# Fitting a minibinder to FlhE, one mutant at a time

A phenylalanine stands out in the modelled binding site on the flagellar protein FlhE from Azospirillum palustre, on a strand otherwise rich in glycine and aliphatic side chains. Our starting point is an 89-residue minibinder.

Target: MENIGMTFGIKKMAAVATAALTFAAVASAANAAAWSSQGYGTIMYQTNWVYWGTTIQPVGSIPATATISSLSWSISSSSSQPAYNAGKRYRLCHNTKSGTCVDTSSPSGSSSVFNGYAANKPFQIGTFVSYSSTVSMTPTINVGTEQVIVNYNY

Starting binder: DKSVQLLFKITNKSKKKERLELEFYIRYDGKILRKNVQRFELSPGASVALHNRFPSKGSKKLNLDFKLYRYKGGKKTKVKEFYFPIDLD

Predicted structure:
């Protein structure tokens, strides 16, 4: 696999020293930033089974005090039979699959459910088809890109 | 097939908090291999760092087109466009 890394930034320079000791306690939303990254799903072979995608790591320099102000996601997957498509569910997890998770039926959207959570933690997405019984799916469902955008305050 | 990995950063160099939208296109021979739209908010001096990976689909040359927009009062105005031809050979 070939990897091409490219970095560019639009910068204008004024130099300054950093010194930030934070308390977010004052509810000042003075500083807003974001990171966006993606993971990849896998193939869903059967209903009622959670299939975990890769860990979605933060990118960039995210202050340790940064807290999430919104999460957006976009997940692509292939089609199967109508009953299985209707059962598609997405488990969005803060701090990987071991962390706090919420389920949605929307392959894309935004939510405040993780607001206040640490913004410098990875995400992970599980996918499953909710169905009346556990059965093999034909065709299987290929889950592709799992994109998140984390807006945060610091 | 091979994959291409992009890592890039956009910094708000203005003195105002900005609500931004990035339209990102990857083309081979005029065909769109990938289209992505992302929205985010940046305080002065803050950055968004973005990671994206996609299959190259046998391409030897790719064109990246980034269109950056700013929102003011619900109105979207193009701020900048970046164009990068990339040779994979």
């Amino acid at each position: 696999m070939e990897n091409i890394g490219m970095t560019f930034g639009i910068k204008k320079m004024a130099a300054v020293a950093t010194a930030a000791l934070t308390f977010a306690a004052v509810a000042s939303a003075a500083n807003a930033a974001a990171w966006s990254s993606q993971g990849y799903g896998t193939i869903m072979y059967q209903t009622n089974w959670v299939y975990w995608g890769t860990t979605i790591q933060p990118v960039g320099s995210i202050p340790a005090t940064a807290t999430i102000s919104s999460l957006s996601w976009s997940i692509s997957s292939s089609s199967s039979q109508p009953a299985y498509n209707a059962g598609k569910r997405y488990r969005l997890c803060h701090n990987t699959k071991s962390g706090t998770c919420v389920d949605t039926s929307s392959p894309s959207g935004s939510s405040s459910v993780f607001n206040g959570y640490a913004a410098n933690k990875p995400f992970q997405i599980g996918t499953f088809v909710s169905y009346s019984s556990t059965v093999s799916m034909t065709p299987t469902i290929n889950v592709g890109t799992e994109q998140v955008i984390v807006n945060y305050n610091y | 097939d091979k994959s291409v990995q992009l890592l890039f950063k956009i910094t708000n160099k203005s003195k105002k908090k900005e609500r931004l939208e990035l339209e990102f296109y990857i083309r081979y021979d005029g065909k769109i291999l990938r289209k992505n739209v992302q929205r985010f908010e940046l305080s002065p001096g803050a950055s968004v760092a973005l990671h994206n990976r996609f299959p190259s689909k046998g391409s030897k040359k790719l064109n990246l087109d980034f269109k950056l927009y700013r929102y003011k009062g619900g109105k979207k105005t193009k701020v900048k466009e970046f164009y990068f031809p990339i040779d994979l050979d």

All structures and binding effects here are computed estimates that only experiments could confirm. Each mutant is built on the incumbent, the best design so far, and compared with it. Edits are always in the binder, and the target's residues are labelled as such.

## 1. Arg34 to Gln, Ala46 to Tyr, Phe66 to Leu

Arg34 hydrogen-bonds to target Gln38, Ala46 grazes target Ala32, Ala33 and Tyr154, and Phe66 rests against target Met6 and Phe8. Predicted affinity is lower for this mutant. It has no reliable docked structure, so I can only suspect lost aromatic packing, a shortened polar reach or crowding by tyrosine.

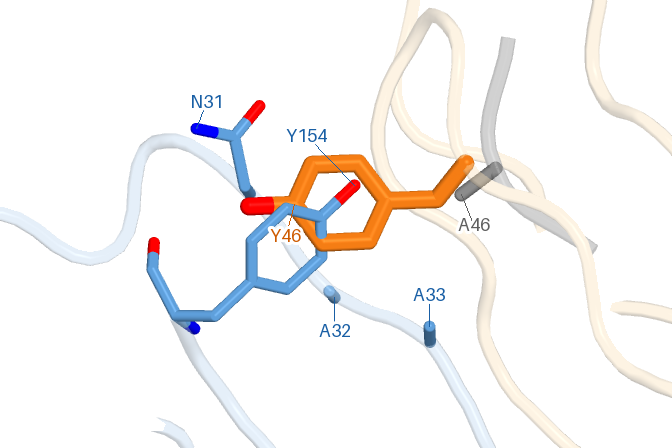
Ala46 to Tyr, overlaid on the earlier pose near target Asn31, Ala32, Ala33 and Tyr154, with the old side chain gray, the new one orange and the target blue. The close-ups each come from a single predicted structure, whose polar contacts are dashed; the text follows the consensus of the predictions, so the two can differ.

## 2. Phe8 to His, Ala46 to Leu, Leu88 to Val

Binder Phe8 meets the target's own Phe8, Ala46 skims target Ala32, Ala33 and Tyr154, and Leu88 has no lasting contact. Introducing these edits lowers predicted affinity, and the binding mode becomes uncertain. Both mutants so far enlarge Ala46, which may mean space is tight there, though neither isolates that edit.

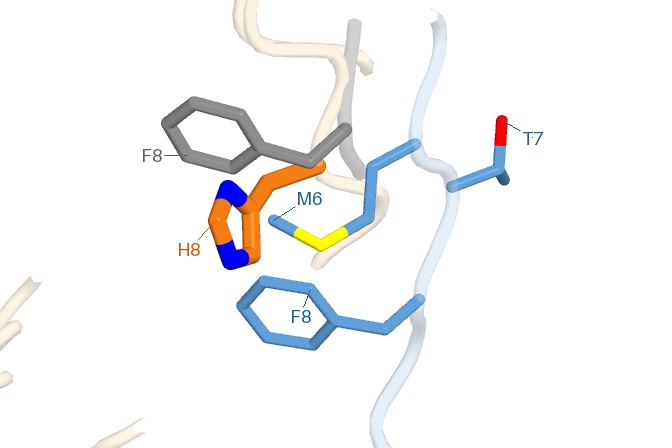
Phe8 to His, overlaid on the earlier pose beside target Met6, Thr7 and Phe8.

## 3. Leu6 to Arg, Asn36 to Gln, Leu42 to Phe

Leu6 brushes target Ile4, Asn36 brushes target Gln147, and Leu42 sits on target Ala33. The computed outcome is a less stable complex, with no dependable pose. Arginine may be unwelcome beside a greasy strand, or phenylalanine too large for its niche.

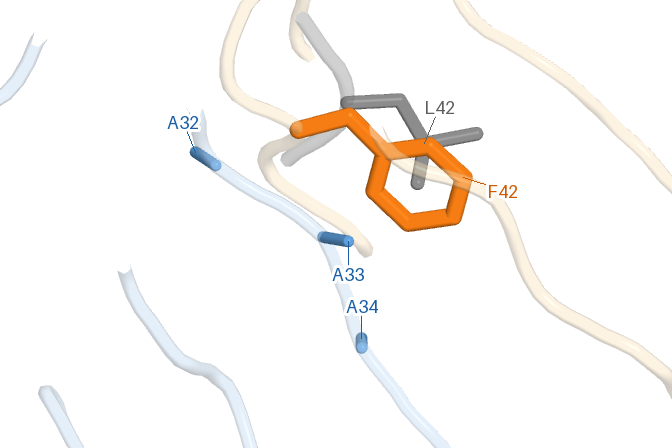
Leu42 to Phe, overlaid on the earlier pose near target Ala32, Ala33 and Ala34.

## 4. Ser3 to Thr, Gln5 to Glu, His51 to Arg

Ser3 grazes target Met1, and Gln5 has no regular partner. His51 pairs backbones with target Ser36 and leans on target Val59. In this mutant the modelled interaction strengthens, making it the incumbent.

Thr3 and Glu5 make no persistent contact. Arg51 keeps histidine's contacts, adds packing on target Ser37 and hydrogen-bonds to the backbone of target Gln57, so its reach is a plausible explanation. The binder also shifts, bonding Arg34 to target Thr145 and the Phe54 backbone to target Tyr40.

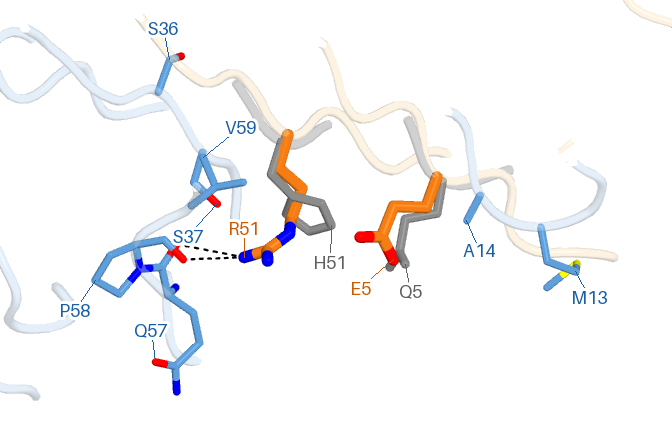
His51 to Arg and Gln5 to Glu, with the old binder overlaid on the new pose, near target Met13, Ala14, Ser36, Ser37 and Gln57 to Val59.

## 5. Arg53 to Tyr

Arg53 lies against target Tyr40, and its backbone hydrogen-bonds to target Gln38 and Tyr40. Predicted affinity is much higher, and Tyr53 is carried forward.

Tyrosine packs on both target residues, keeping only the bond to Gln38. As the pose adjusts, Leu6 reaches target Ile10, while the newly gained Arg34 and Phe54 bonds disappear. This lone edit earns the credit, probably because a broad, uncharged side chain covers this patch better than arginine.

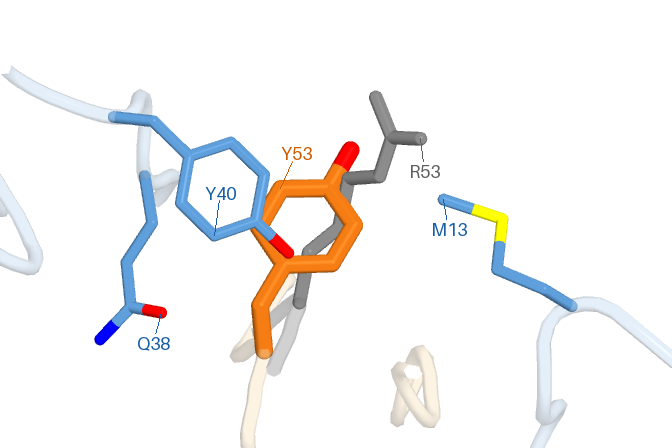
Arg53 to Tyr with target Met13, Gln38 and Tyr40.

## 6. Gln38 to His, Arg51 to Thr, Arg70 to Leu

Binder Gln38 hydrogen-bonds to target Ser36 and packs on target Ile149. Arg51 engages target Ser36, Ser37, Gln57 and Val59, while Arg70 has no stable contact. These edits sharply lower predicted affinity and leave no trustworthy pose. Threonine presumably lacks arginine's reach, and a rigid histidine may fit poorly at 38.

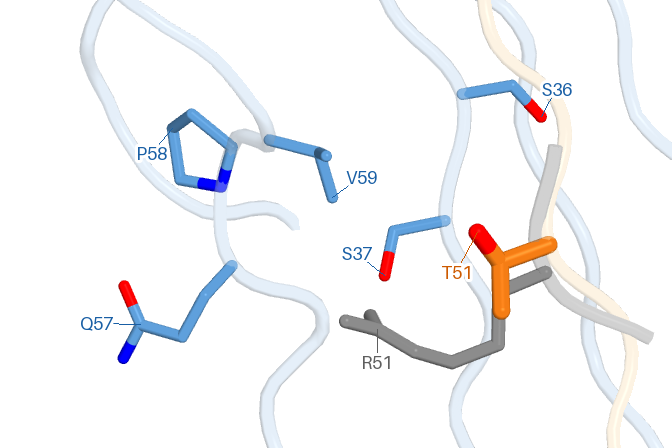
Arg51 to Thr with target Ser36, Ser37, Gln57, Pro58 and Val59.

## 7. Ile10 to Leu, Phe40 to Leu, Gly45 to Ala

Binder Ile10 skims target Gly5 and Met6, Phe40 skims target Ala34 and Asn151, and Gly45 has no consistent partner. The modelled complex is greatly destabilized, and its geometry is uncertain. Such faint contacts don't explain the loss. The edits may disturb the binder's own fold.

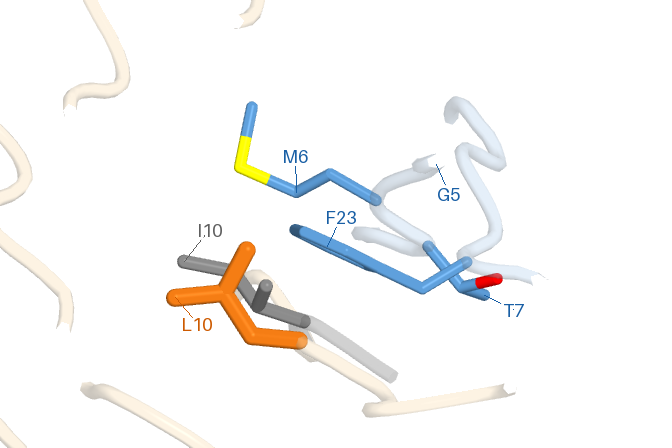
Ile10 to Leu, overlaid on the earlier pose near target Gly5, Met6, Thr7 and Phe23.

## 8. Ser14 to Val, Asn36 to Gly, Arg70 to Tyr

Ser14 pairs backbones with target Asn3, Asn36 now hydrogen-bonds to target Gln147, and Arg70 still lacks a partner. The predicted interaction is far weaker, without a credible docking. Glycine removes a polar side chain and could loosen its strand, but the other edits remain suspects.

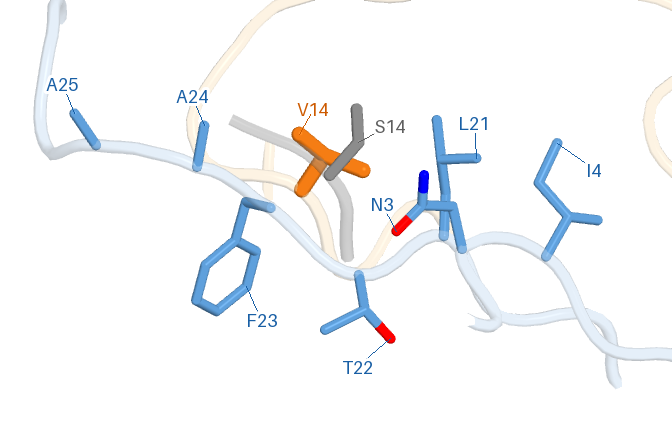
Ser14 to Val with target Asn3, Ile4 and Leu21 to Ala25.

## 9. Phe8 to Ile, Lys16 to Glu, Ser47 to Asp

Binder Phe8 rests on target Phe8, Lys16 makes no lasting contact, and Ser47 grazes target Ala33 and Ala34. This mutant's expected affinity is lower.

Ile8 touches target Met6 as well as Phe8, Glu16 stays free, and Asp47 still only grazes. However, Ala49 loses its backbone pairing with target Ala34. Aspartate is a poor strand former and may unsettle that edge.

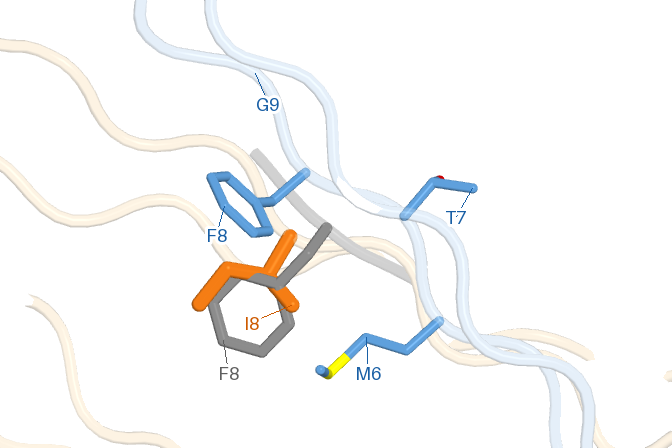
Phe8 to Ile with target Met6, Thr7, Phe8 and Gly9.

## 10. Glu18 to His, Leu20 to Tyr, Val48 to Ala

Neither Glu18 nor Leu20 holds a target contact, while Val48 packs on target Ala34 and Trp35. Introducing the edits raises predicted affinity, and the mutant becomes the incumbent.

His18 stays free, Tyr20 reaches target Ile4, and Ala48 keeps only target Ala34. In the shifted pose, Ser47 pairs backbones with target Ala34, and Ser43 gains packing on target Ala30 and a bond to the target Asn31 backbone. The smaller residue may let the strands close up, though Tyr20 could matter as much.

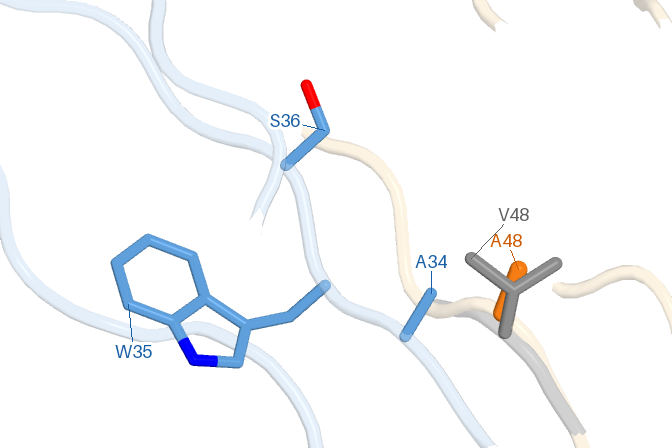
Val48 to Ala with target Ala34, Trp35 and Ser36.

## 11. Leu7 to His, Lys15 to Val, Arg51 to Glu

Leu7 pairs backbones with target Gly9 and touches target Val59. Lys15 lies on target Val26, and Arg51 spans target Ser36, Ser37, Gln57 and Val59. The edits destabilize the computed complex.

His7 and Val15 lose their contacts. Glu51 keeps most of arginine's, trading the target Gln57 bond for a backbone bond to target Gln147. The bonds from Asn36 to target Gln147 and Ser47 to target Ala34 also go, suggesting that the fit loosens in several places.

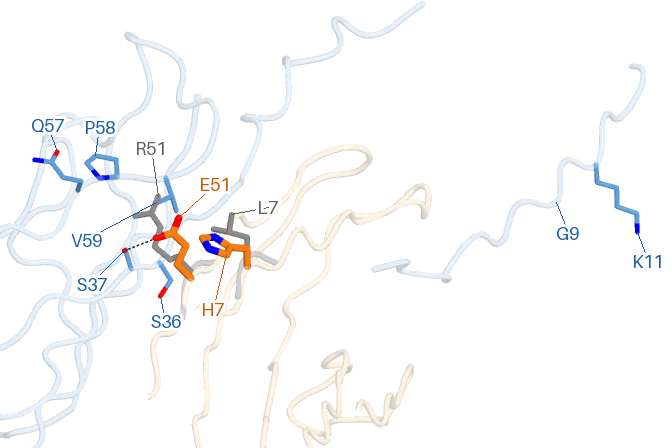
Arg51 to Glu and Leu7 to His with target Gly9, Lys11, Ser36, Ser37 and Gln57 to Val59.

## 12. Lys9 to Gly, Gln38 to Ser, Tyr53 to Leu

Lys9 pairs backbones with target Thr7. Binder Gln38 contacts target Ser36, Gln147 and Ile149, and Tyr53 covers target Gln38 and Tyr40. The modelled interaction is roughly preserved, and the incumbent stays.

Gly9 loses its pairing and Arg51 its bond to target Gln57. Ser38 bonds to target Gln147 and still touches target Ile149. Leu53 packs on target Tyr40, with backbone bonds to that residue and target Gln38. Gains may offset losses, and 53 apparently needn't be aromatic.

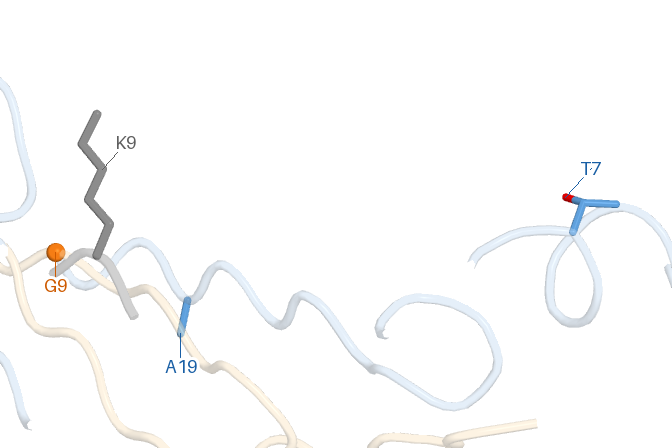
Lys9 to Gly with target Thr7 and Ala19.

## 13. Lys9 to Val, Arg39 to Tyr, Ala48 to Ser

Lys9 bonds through its backbone to target Thr7, Arg39 brushes target Ile149 and Asn151, and Ala48 sits on target Ala34. Predicted affinity is far lower.

Val9 keeps the pairing, Tyr39 remains peripheral, and Ser48 adds a bond to the target Ala34 backbone. New packing appears on target Ile4, Ile10 and Trp35, but Ala46 leaves target Ala33 and Ser47 unpairs from target Ala34. Serine may compete with the strand pairing, though the contacts hardly explain so large a drop.

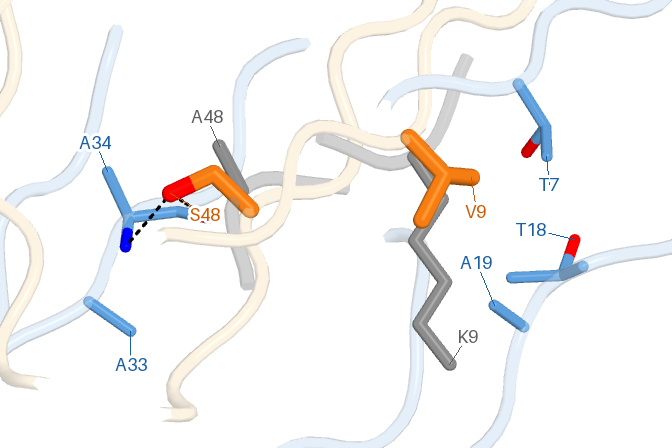
Lys9 to Val and Ala48 to Ser with target Thr7, Thr18, Ala19, Ala33 and Ala34.

## 14. Ala48 to Val, Ala49 to Trp, Phe84 to Val

Ala48 touches target Ala34. Ala49 pairs with target Ala34 and Ser36 and meets target Val59, while Phe84 packs on target Phe8. These edits lower expected affinity.

Val48 regains target Trp35, and Trp49 reaches target Gly60 but unpairs from target Ala34. Val84 loses contact. The pose shifts, pulling Phe40 off target Ala34 and Ser43 off target Ala30 and the target Asn31 backbone. Added bulk probably pries this edge open, and the missing ring at 84 may compound that.

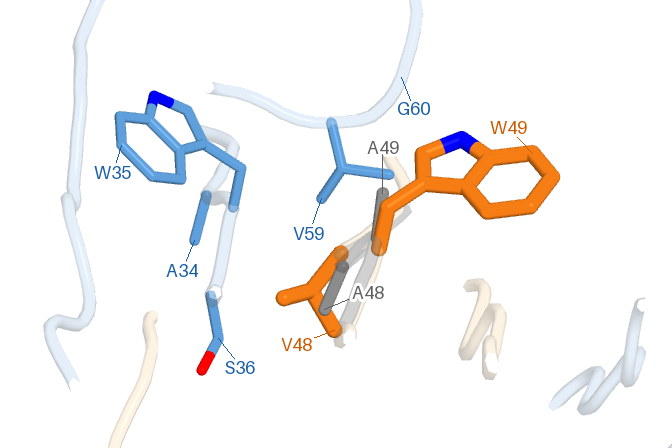
Ala49 to Trp and Ala48 to Val with target Ala34, Trp35, Ser36, Val59 and Gly60.

## 15. Phe8 to Arg, Gln38 to Ala, Val79 to Ile

Binder Phe8 lies on target Phe8. Binder Gln38 bonds to target Ser36 and packs on target Gln147 and Ile149, and Val79 just reaches target Ile4. The computed outcome is a more stable complex, which becomes the incumbent.

Arg8 still packs on target Phe8, possibly as a cation against the ring. Ala38 retains only target Ile149. Ile79 and binder Ile10 now both pack on target Ile4, so better burial there may contribute, though no edit is isolated.

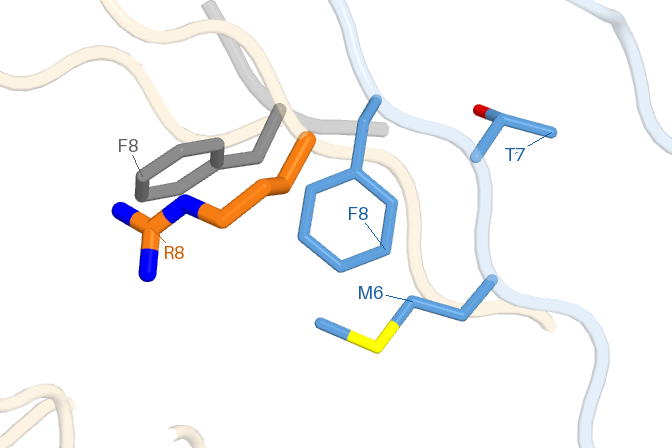
Phe8 to Arg with target Met6, Thr7 and Phe8.

## 16. Lys9 to Glu, Lys16 to Arg, Pro55 to Arg

Lys9 pairs backbones with target Thr7, while Lys16 and Pro55 have no regular partners. The predicted interaction is essentially preserved, and the incumbent stays. Glu9 keeps the pairing and neither arginine engages. The charge reversal is probably tolerated because position 9 binds through its main chain.

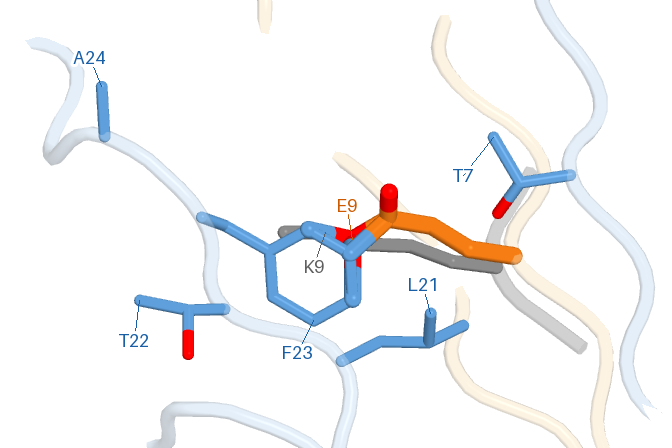
Lys9 to Glu with target Thr7 and Leu21 to Ala24.

## What this target wants

Mutant 15 is the best overall, with a confidently modelled interface and far better predicted binding than the start. It carries the edits of mutants 4, 5, 10 and 15.

Final binder: DKTVELLRKITNKSKKKHRYELEFYIRYDGKILRKNVARFELSPGASAALRNYFPSKGSKKLNLDFKLYRYKGGKKTKIKEFYFPIDLD

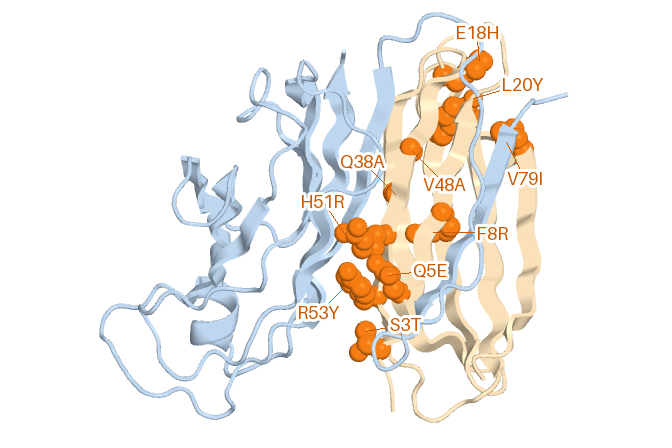
The final complex, with the target pale blue, the binder pale orange and side chains that differ from the start as orange spheres.

The predictions favor backbone pairing along two edges: binder residues 5 to 13 against target Asn3 to Lys11, and binder residues 43 to 53 against target Ala32 to Gln38. The second edge seems to prefer small residues at 46, 48 and 49, a long arginine at 51, and tyrosine or possibly leucine at 53 against target Tyr40. That position has the clearest evidence.

Target Ile4, Met6 and Phe8 are best covered by largely nonpolar surface, here from binder Ile10, Tyr20, Phe66, Ile79, Phe82 and Phe84, with Arg8 alongside. A small residue suffices at 38. Complementary charges finish the rim, with Glu5 meeting target Lys11, Arg70 meeting target Glu2 and Asp89 meeting target Lys12.

The predictions argue against bulk at 46, 48 or 49, against shrinking Phe66 or Phe84, and against anything that unpairs target Ala34. These warnings come from combined edits, so treat them as leads to test singly.